Researcher: A tryptophan sits in a loop at this site on the target, a pyridoxamine 5'-phosphate oxidase N-terminal domain-containing protein. The binder is a nanobody.

Target: MDKITDDVKKVLEKIQWGSVATASKDGVPNVSPKGSFRIVDEQTIRFADIFSEHTRKNLMENPRVAIDIVDAETASGYQLKGTATLADSGPEFEAAKEELAGMGFPSPKNLVTVTVTEVYSMKPEGG

Starting nanobody: DVQLVESGGGLVQAGGSLRLSCAASGFTFSSYDMYWGRQAPGKGREWVSGIFIGVGYLAYASSVKGRFTISRDNAKNTLYLQMNNLKPEDTALYYCAKRREGADWLENFLENLYWGQGTQVTVSS

Predicted structure:
């Protein structure tokens, strides 16, 4: 199982937004931006799903997820692949909901916790 | 070195308007979400507004919604806060901010921001 290395952490700590790809059980893709990434440990990353209807719908029937993160300043990027679990209750969810409300955001649909299994470098290469 | 320098504060009568500016340097401004916060006398800092580039979302604290407008000019590396219909309770030191690298933004969000020095806004009745 691949790990969230220090190089990946540097990109996550610097960027504001990444793209999260999900798919229905029939493989219909969805991509949406997410800006609340948190590294939980060397194989675990979490984000809040606030705006996208299709992210939640897809993850309820297909836990596979890919996350694309790119630092345009260094042309460094990574794709993280894994499986997701969803939380819509509990202390971490309620804390996130309260923080978002204080900033004028809608309530999140879920906190999404991803167990990362694969990490790929997205640095420029010949096509 | 990250620098955030606020300006445009001053004394204004209730019902008036001010436009705050924040000159940013030391980072790629166009790549970062940006925020405004404020601190009234005797109170802690509170979040006022944010511009979230990934989703094109402008967020406002309920106390300023409809009266304040956040905007940015990436060519000038400048963040703005247009404040209209000002009220005495808007009196505060106003700060612009960005997220510190490595911060847990959904836990202790305000504590994990890099803040500017602030510009004073005083609204008289």
């Amino acid at each position: 199982m691949d790990k969230i290395t220090d190089d990946v952490k540097k990109v996550l700590e610097k960027i504001q937004w990444g793209s999260v790809a999900t798919a229905s059980k029939d493989g219909v893709p969805n991509v949406s931006p997410k800006g609340s990434f948190r590294i939980v440990d060397e194989q675990t990353i979490r984000f809040a799903d606030i705006f996208s209807e299709h992210t939640r719908k897809n993850l309820m029937e297909n836990p596979r997820v890919a996350i694309d993160i790119v630092d345009a300043e260094t042309a460094s990027g990574y794709q993280l692949k894994g499986t997701a679990t969803l939380a819509d209750s509990g202390p971490e969810f309620e804390a996130a909901k309260e923080e978002l409300a204080g900033m004028g955001f809608p309530s999140p649909k879920n906190l999404v916790t991803v167990t990362v299994t694969e990490v790929y470098s997205m640095k420029p290469e010949g096509g | 070195d990250v620098q955030l320098v606020e300006s445009g504060g001053g004394l204004v009568q209730a019902g008036g308007s001010l436009r705050l500016s924040c000159a940013a340097s030391g980072f790629t401004f166009s790549s970062y979400d940006m925020y405004w916060g404020r601190q009234a006398p005797g109170k802690g800092r509170e979040w006022v507004s944010g511009i979230f580039i990934g989703v094109g979302y402008l967020a406002y604290a309920s106390s300023v919604k409809g009266r304040f407008t956040i905007s940015r000019d990436n060519a000038k590396n400048t963040l703005y806060l247009q404040m209209n219909n000002l009220k005495p309770e808007d009196t505060a030191l106003y700060y612009c901010a960005k997220r510190r690298e490595g911060a847990d933004w959904l836990e202790n969000f305000l504590e994990n921001l890099y803040w500017g020095q602030g510009t004073q806004v005083t609204v008289s009745s």

Modeller: The structures are computed, and so is each effect at the interface; nothing is measured. Numbering is sequential along each chain, not an antibody scheme. In each contact I describe, a nanobody residue touches a target residue.

Researcher: What does D33->Q do in CDR1?

Modeller: D33 lies against the target's tryptophan, W17, and hydrogen-bonds to it. Predicted affinity falls. The variant cannot be placed reliably, so I can only infer that the shorter aspartate suits that bond.

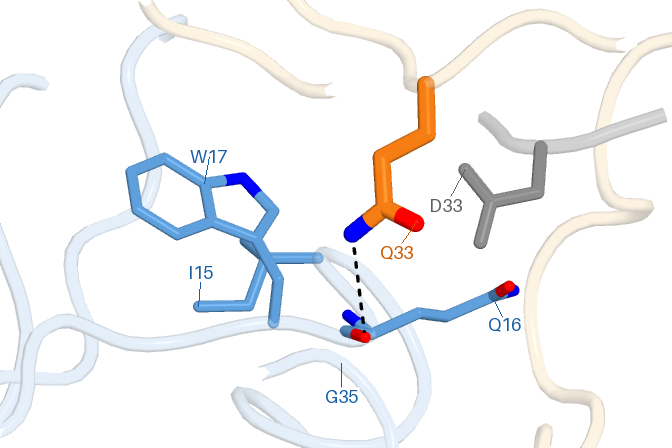
D33->Q near target Q16 and W17, with the old side chain gray, the new one orange and target residues blue. Here and below, any dashes link polar atoms that lie close in one sampled model; the text follows the consensus of the predictions, so the two can differ.

Researcher: And S31->L, in the same loop?

Modeller: S31 only grazes target Q16. The predicted effect is strongly positive, making this the best design so far. L31 rests against A72 and E73, probably burying surface that serine cannot reach, although the nanobody's L106 leaves S36.

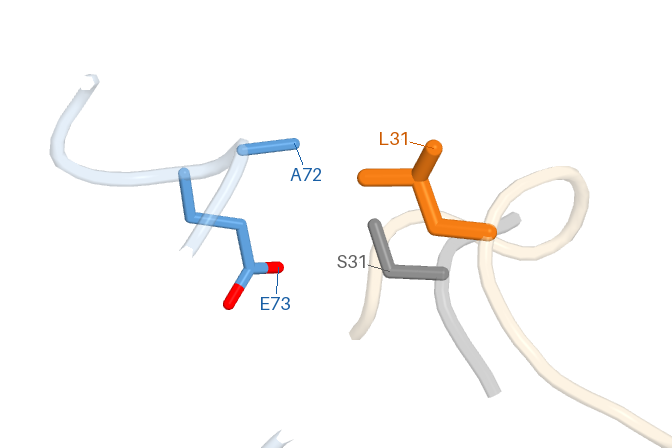
S31->L beside target A72 and E73.

Researcher: On top of that, what about Y32->R, F52->Y and D104->N?

Modeller: Y32 touches Q16 and hydrogen-bonds to E73, F52 in CDR2 contacts W17 and F105, and D104 in CDR3 forms a salt bridge with R38. Predicted affinity rises, and all three carry forward. Y52 keeps both aromatic partners and adds packing and a hydrogen bond to M103's backbone, while R32 and N104 make little contact. The new hydroxyl may help, but the trial does not isolate it.

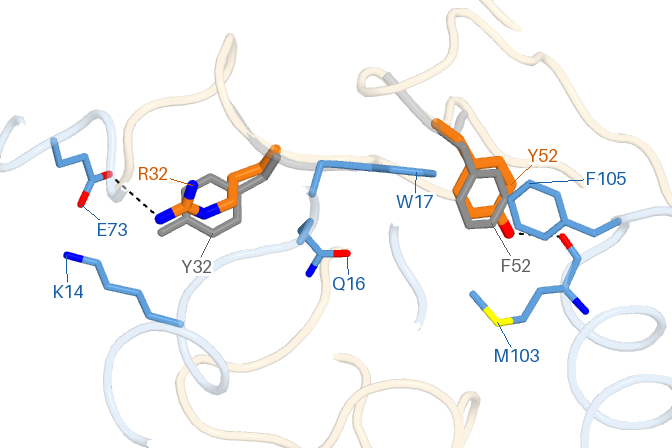
F52->Y and Y32->R with target Q16, W17, E73, M103 and F105.

Researcher: How do Y52->W, G54->A and F109->Y fare?

Modeller: Y52 has the contacts just described, G54 skims W17 and P33, and F109 in CDR3 leans on M103. Predicted affinity falls sharply. A54 meets W17 and Y109 bonds to the target's G102 backbone, but W52 lacks the M103 bond, and both it and D33 stop packing against W17. Added bulk may disturb the fit around that tryptophan.

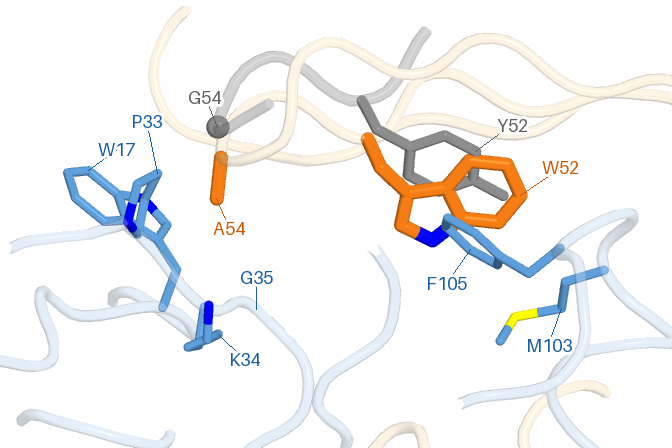
Y52->W and G54->A with target W17, P33, M103 and F105.

Researcher: What about G54->Q alone?

Modeller: Replacing that glycine at the edge of W17 and P33 has a negative predicted effect. Q54 contacts W17 and the nanobody's R99 gains a bond to K14's backbone, so the contacts do not explain it. Perhaps CDR2 needs glycine's backbone freedom.

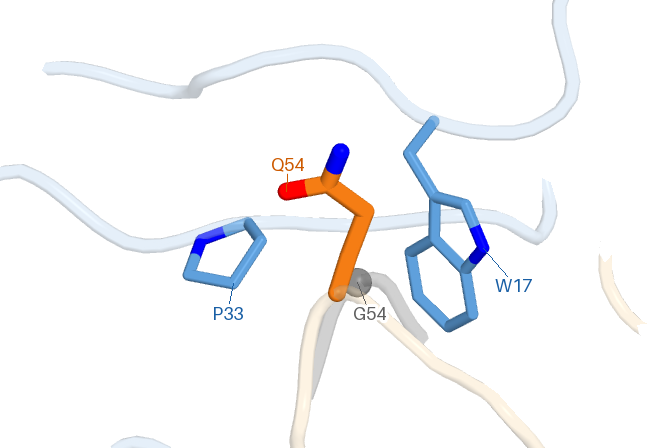
G54->Q beside target W17 and P33.

Researcher: Suppose D33->G, Y35->W and R99->H come together.

Modeller: D33 holds W17, Y35 in CDR1 brushes Q16, and R99 in CDR3 lies against Q16. The predicted effect is strongly negative, with no dependable binding orientation. Losing D33 is a plausible cause, given the first trial, though the other mutations may contribute.

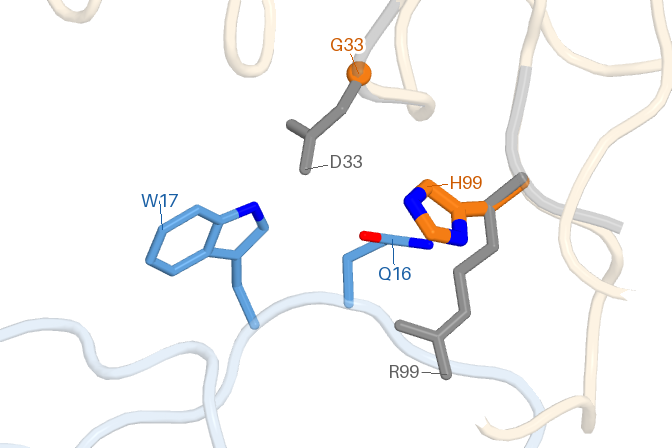
R99->H and D33->G near target Q16 and W17, with the variant overlaid on the earlier design's pose.

Researcher: And L31->F, Y52->W and Y57->E?

Modeller: L31 touches A72, and Y52 touches W17, M103 and F105. Y57 in CDR2 contacts F51 and F105 and bonds to G104's backbone. Predicted affinity falls steeply. The variant's placement is uncertain, but a carboxylate would probably suit those two phenylalanines poorly.

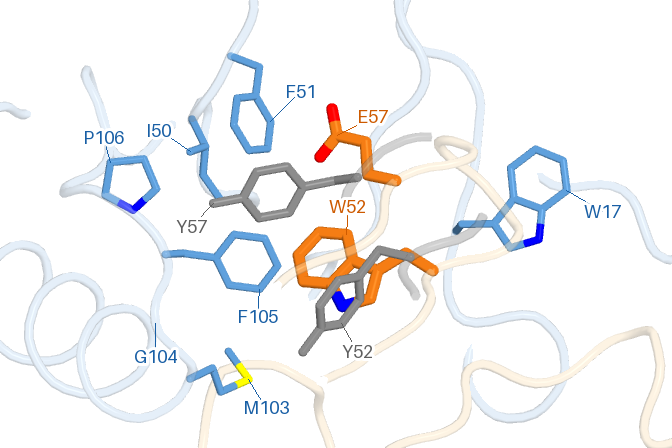
Y52->W and Y57->E among target W17, F51, M103, G104 and F105.

Researcher: What happens with L31->F, G54->L and W105->S?

Modeller: L31 meets A72 and G54 borders W17. W105 in CDR3 covers G35, S36, L100 and M103, bonding to G35's backbone. There is a large fall in predicted affinity. F31 and S105 find no stable partners. L54 presses on W17 and P33, while the nanobody's D33, Y52 and V55 each lose an interaction with W17. Both crowding there and the space vacated by W105 could matter.

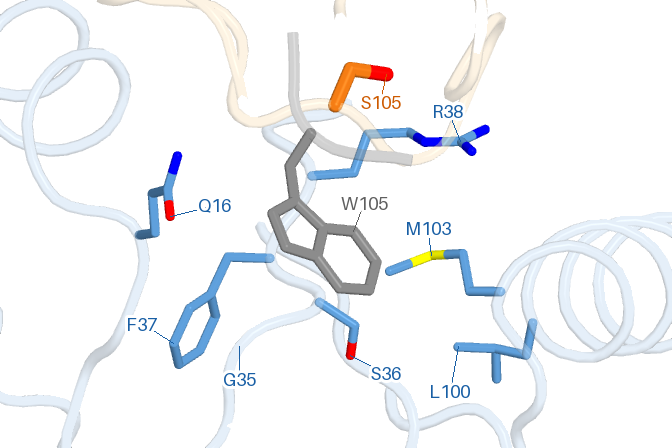
W105->S with target G35, S36, L100 and M103.

Researcher: How about L31->A, E101->Y and W105->K?

Modeller: L31 and W105 sit as before, and E101 in CDR3 hardly reaches K14. The predicted effect is positive, giving a new best design so far. A31 only brushes Q16, and Y101 lies against K14. K105 contacts G35, S36 and F37 and hydrogen-bonds to the backbones of L12, I15 and F37. Elsewhere, R32 gains a bond to Q16 and L106 reaches A96. Lysine's amine plausibly suits backbone carbonyls, though the gain belongs to the trio.

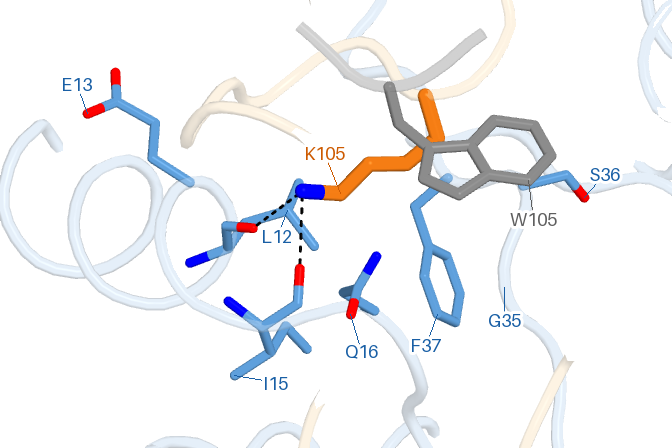
W105->K with target L12, I15, G35, S36 and F37.

Researcher: From there, what do Y101->P, K105->W and N108->G do?

Modeller: Y101 and K105 have those new contacts, while N108 just reaches E99. Predicted affinity falls. P101 only grazes E13, W105 trades lysine's bonds for packing on S36, L100 and M103, and R32 loses its Q16 bond. A bond from G108's backbone to E99 apparently does not compensate.

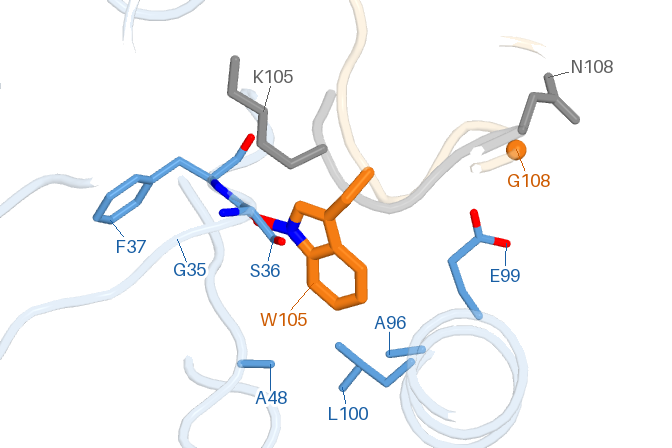
K105->W and N108->G with target S36, F37, E99 and L100.

Researcher: And L106->F by itself?

Modeller: L106 in CDR3 nestles between target S36 and the helical A96 and L100. The predicted effect is large and negative. F106 adds R38, A95 and L111 but leaves L100, while the nanobody's R32, Y101 and G102 lose interactions with K14 or E13. The ring seems to shift the nanobody away from those residues.

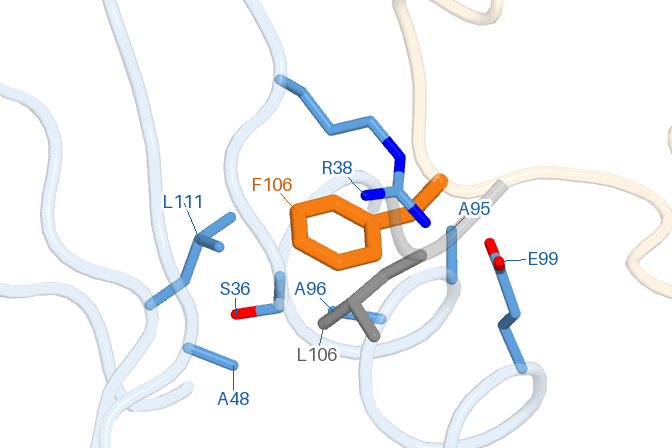
L106->F with target S36, R38, A95, A96 and L111, with the old binder overlaid on the new pose.

Researcher: What of R32->S, R99->D and Y101->Q?

Modeller: R32 bonds to Q16 and K14's backbone, R99 lightly touches Q16, G35 and M103, and Y101 rests on K14. Predicted affinity falls a long way. All three replacements make only glancing contact, and K105 loses its L12 bond and its packing on G35 and F37. These positions may support one another.

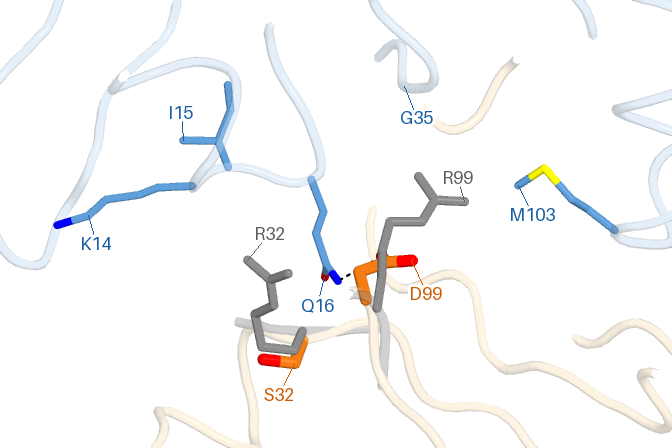
R32->S and R99->D with target K14, Q16, G35 and M103.

Researcher: Take Y101->T, L106->I and N108->F.

Modeller: Y101 meets K14, L106 meets S36, A96 and L100, and N108 skirts E99. The predicted effect is negative. T101 contacts E13, I106 keeps leucine's partners and adds M103, and F108's backbone bonds to E99. Losing the K14 packing and R32's bond to Q16 may outweigh those gains.

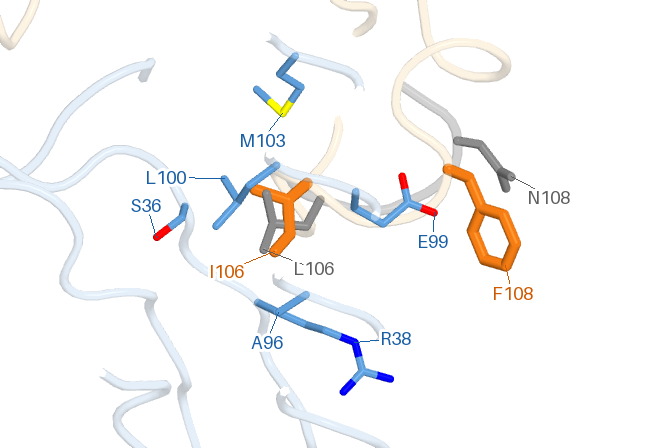
L106->I and N108->F with target S36, A96, E99, L100 and M103.

Researcher: What does N104->E do?

Modeller: In the best design so far, N104 lies against target R38. Predicted affinity falls. E104 forms no salt bridge and merely grazes E13 and F37. The nanobody's A103 gains F37, but R32's Q16 bond, Y101's K14 contact and K105's L12 bond disappear. The longer side chain may displace CDR3.

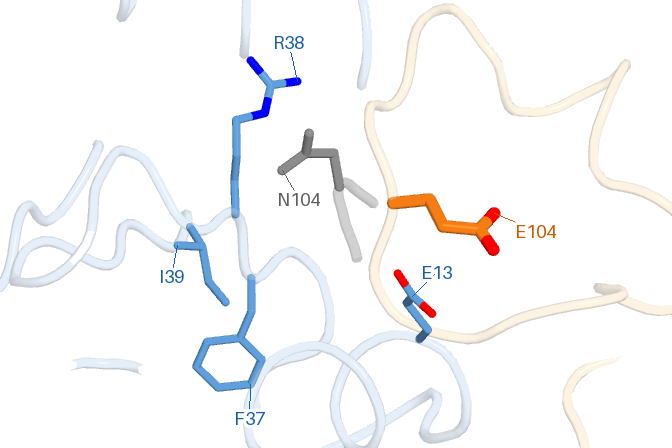
N104->E with target E13, F37 and R38.

Researcher: And I53->F, G102->N and A103->Y?

Modeller: I53 in CDR2 brushes W17, G102 bonds backbone to backbone with E13, and A103 sits loosely by L12, E13, F37 and R38. The predicted effect is strongly negative. F53 contacts W17, N102 bonds to I15's backbone, and Y103 covers K9, L12, E13 and I39. However, K105 loses its L12 and I15 bonds and Y101 leaves K14, suggesting that the larger residues compete for the same space.

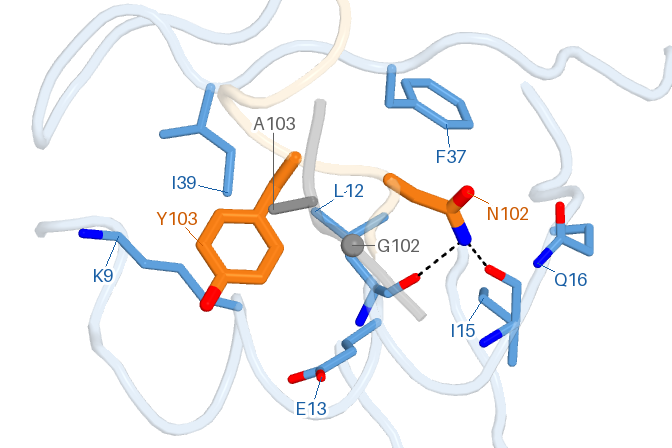
A103->Y and G102->N with target K9, L12, E13, I15 and I39.

Researcher: Which design ranks highest overall?

Modeller: The one carrying S31->A, Y32->R, F52->Y, E101->Y, D104->N and W105->K relative to the start. Its predicted affinity is far higher, and its interface is modelled with confidence.

Final nanobody: DVQLVESGGGLVQAGGSLRLSCAASGFTFSARDMYWGRQAPGKGREWVSGIYIGVGYLAYASSVKGRFTISRDNAKNTLYLQMNNLKPEDTALYYCAKRRYGANKLENFLENLYWGQGTQVTVSS

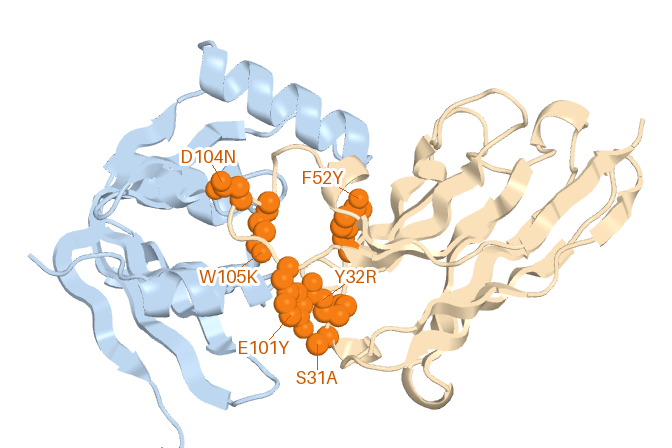
The final complex, with the target pale blue, the binder pale orange and side chains that differ from the start as orange spheres.

Researcher: What does this target want from a binder?

Modeller: Around target W17, F51 and the stretch from M103 to F105, the predictions favor the nanobody's short, hydrogen-bonding D33 and tyrosines at 52 and 57, which combine ring packing with bonds to the target backbone. Along target L12 to Q16, they favor long hydrogen-bond donors at nanobody positions 32 and 105 and an aromatic at 101, though those preferences, like the tyrosines, rest on combined mutations. Single mutations support keeping D33, G54, N104 and L106.

The predictions disfavor extra bulk at nanobody positions 54 and 106, and probably at 52, 102 and 103. A larger side chain here often gains contacts of its own while costing its neighbors their hydrogen bonds.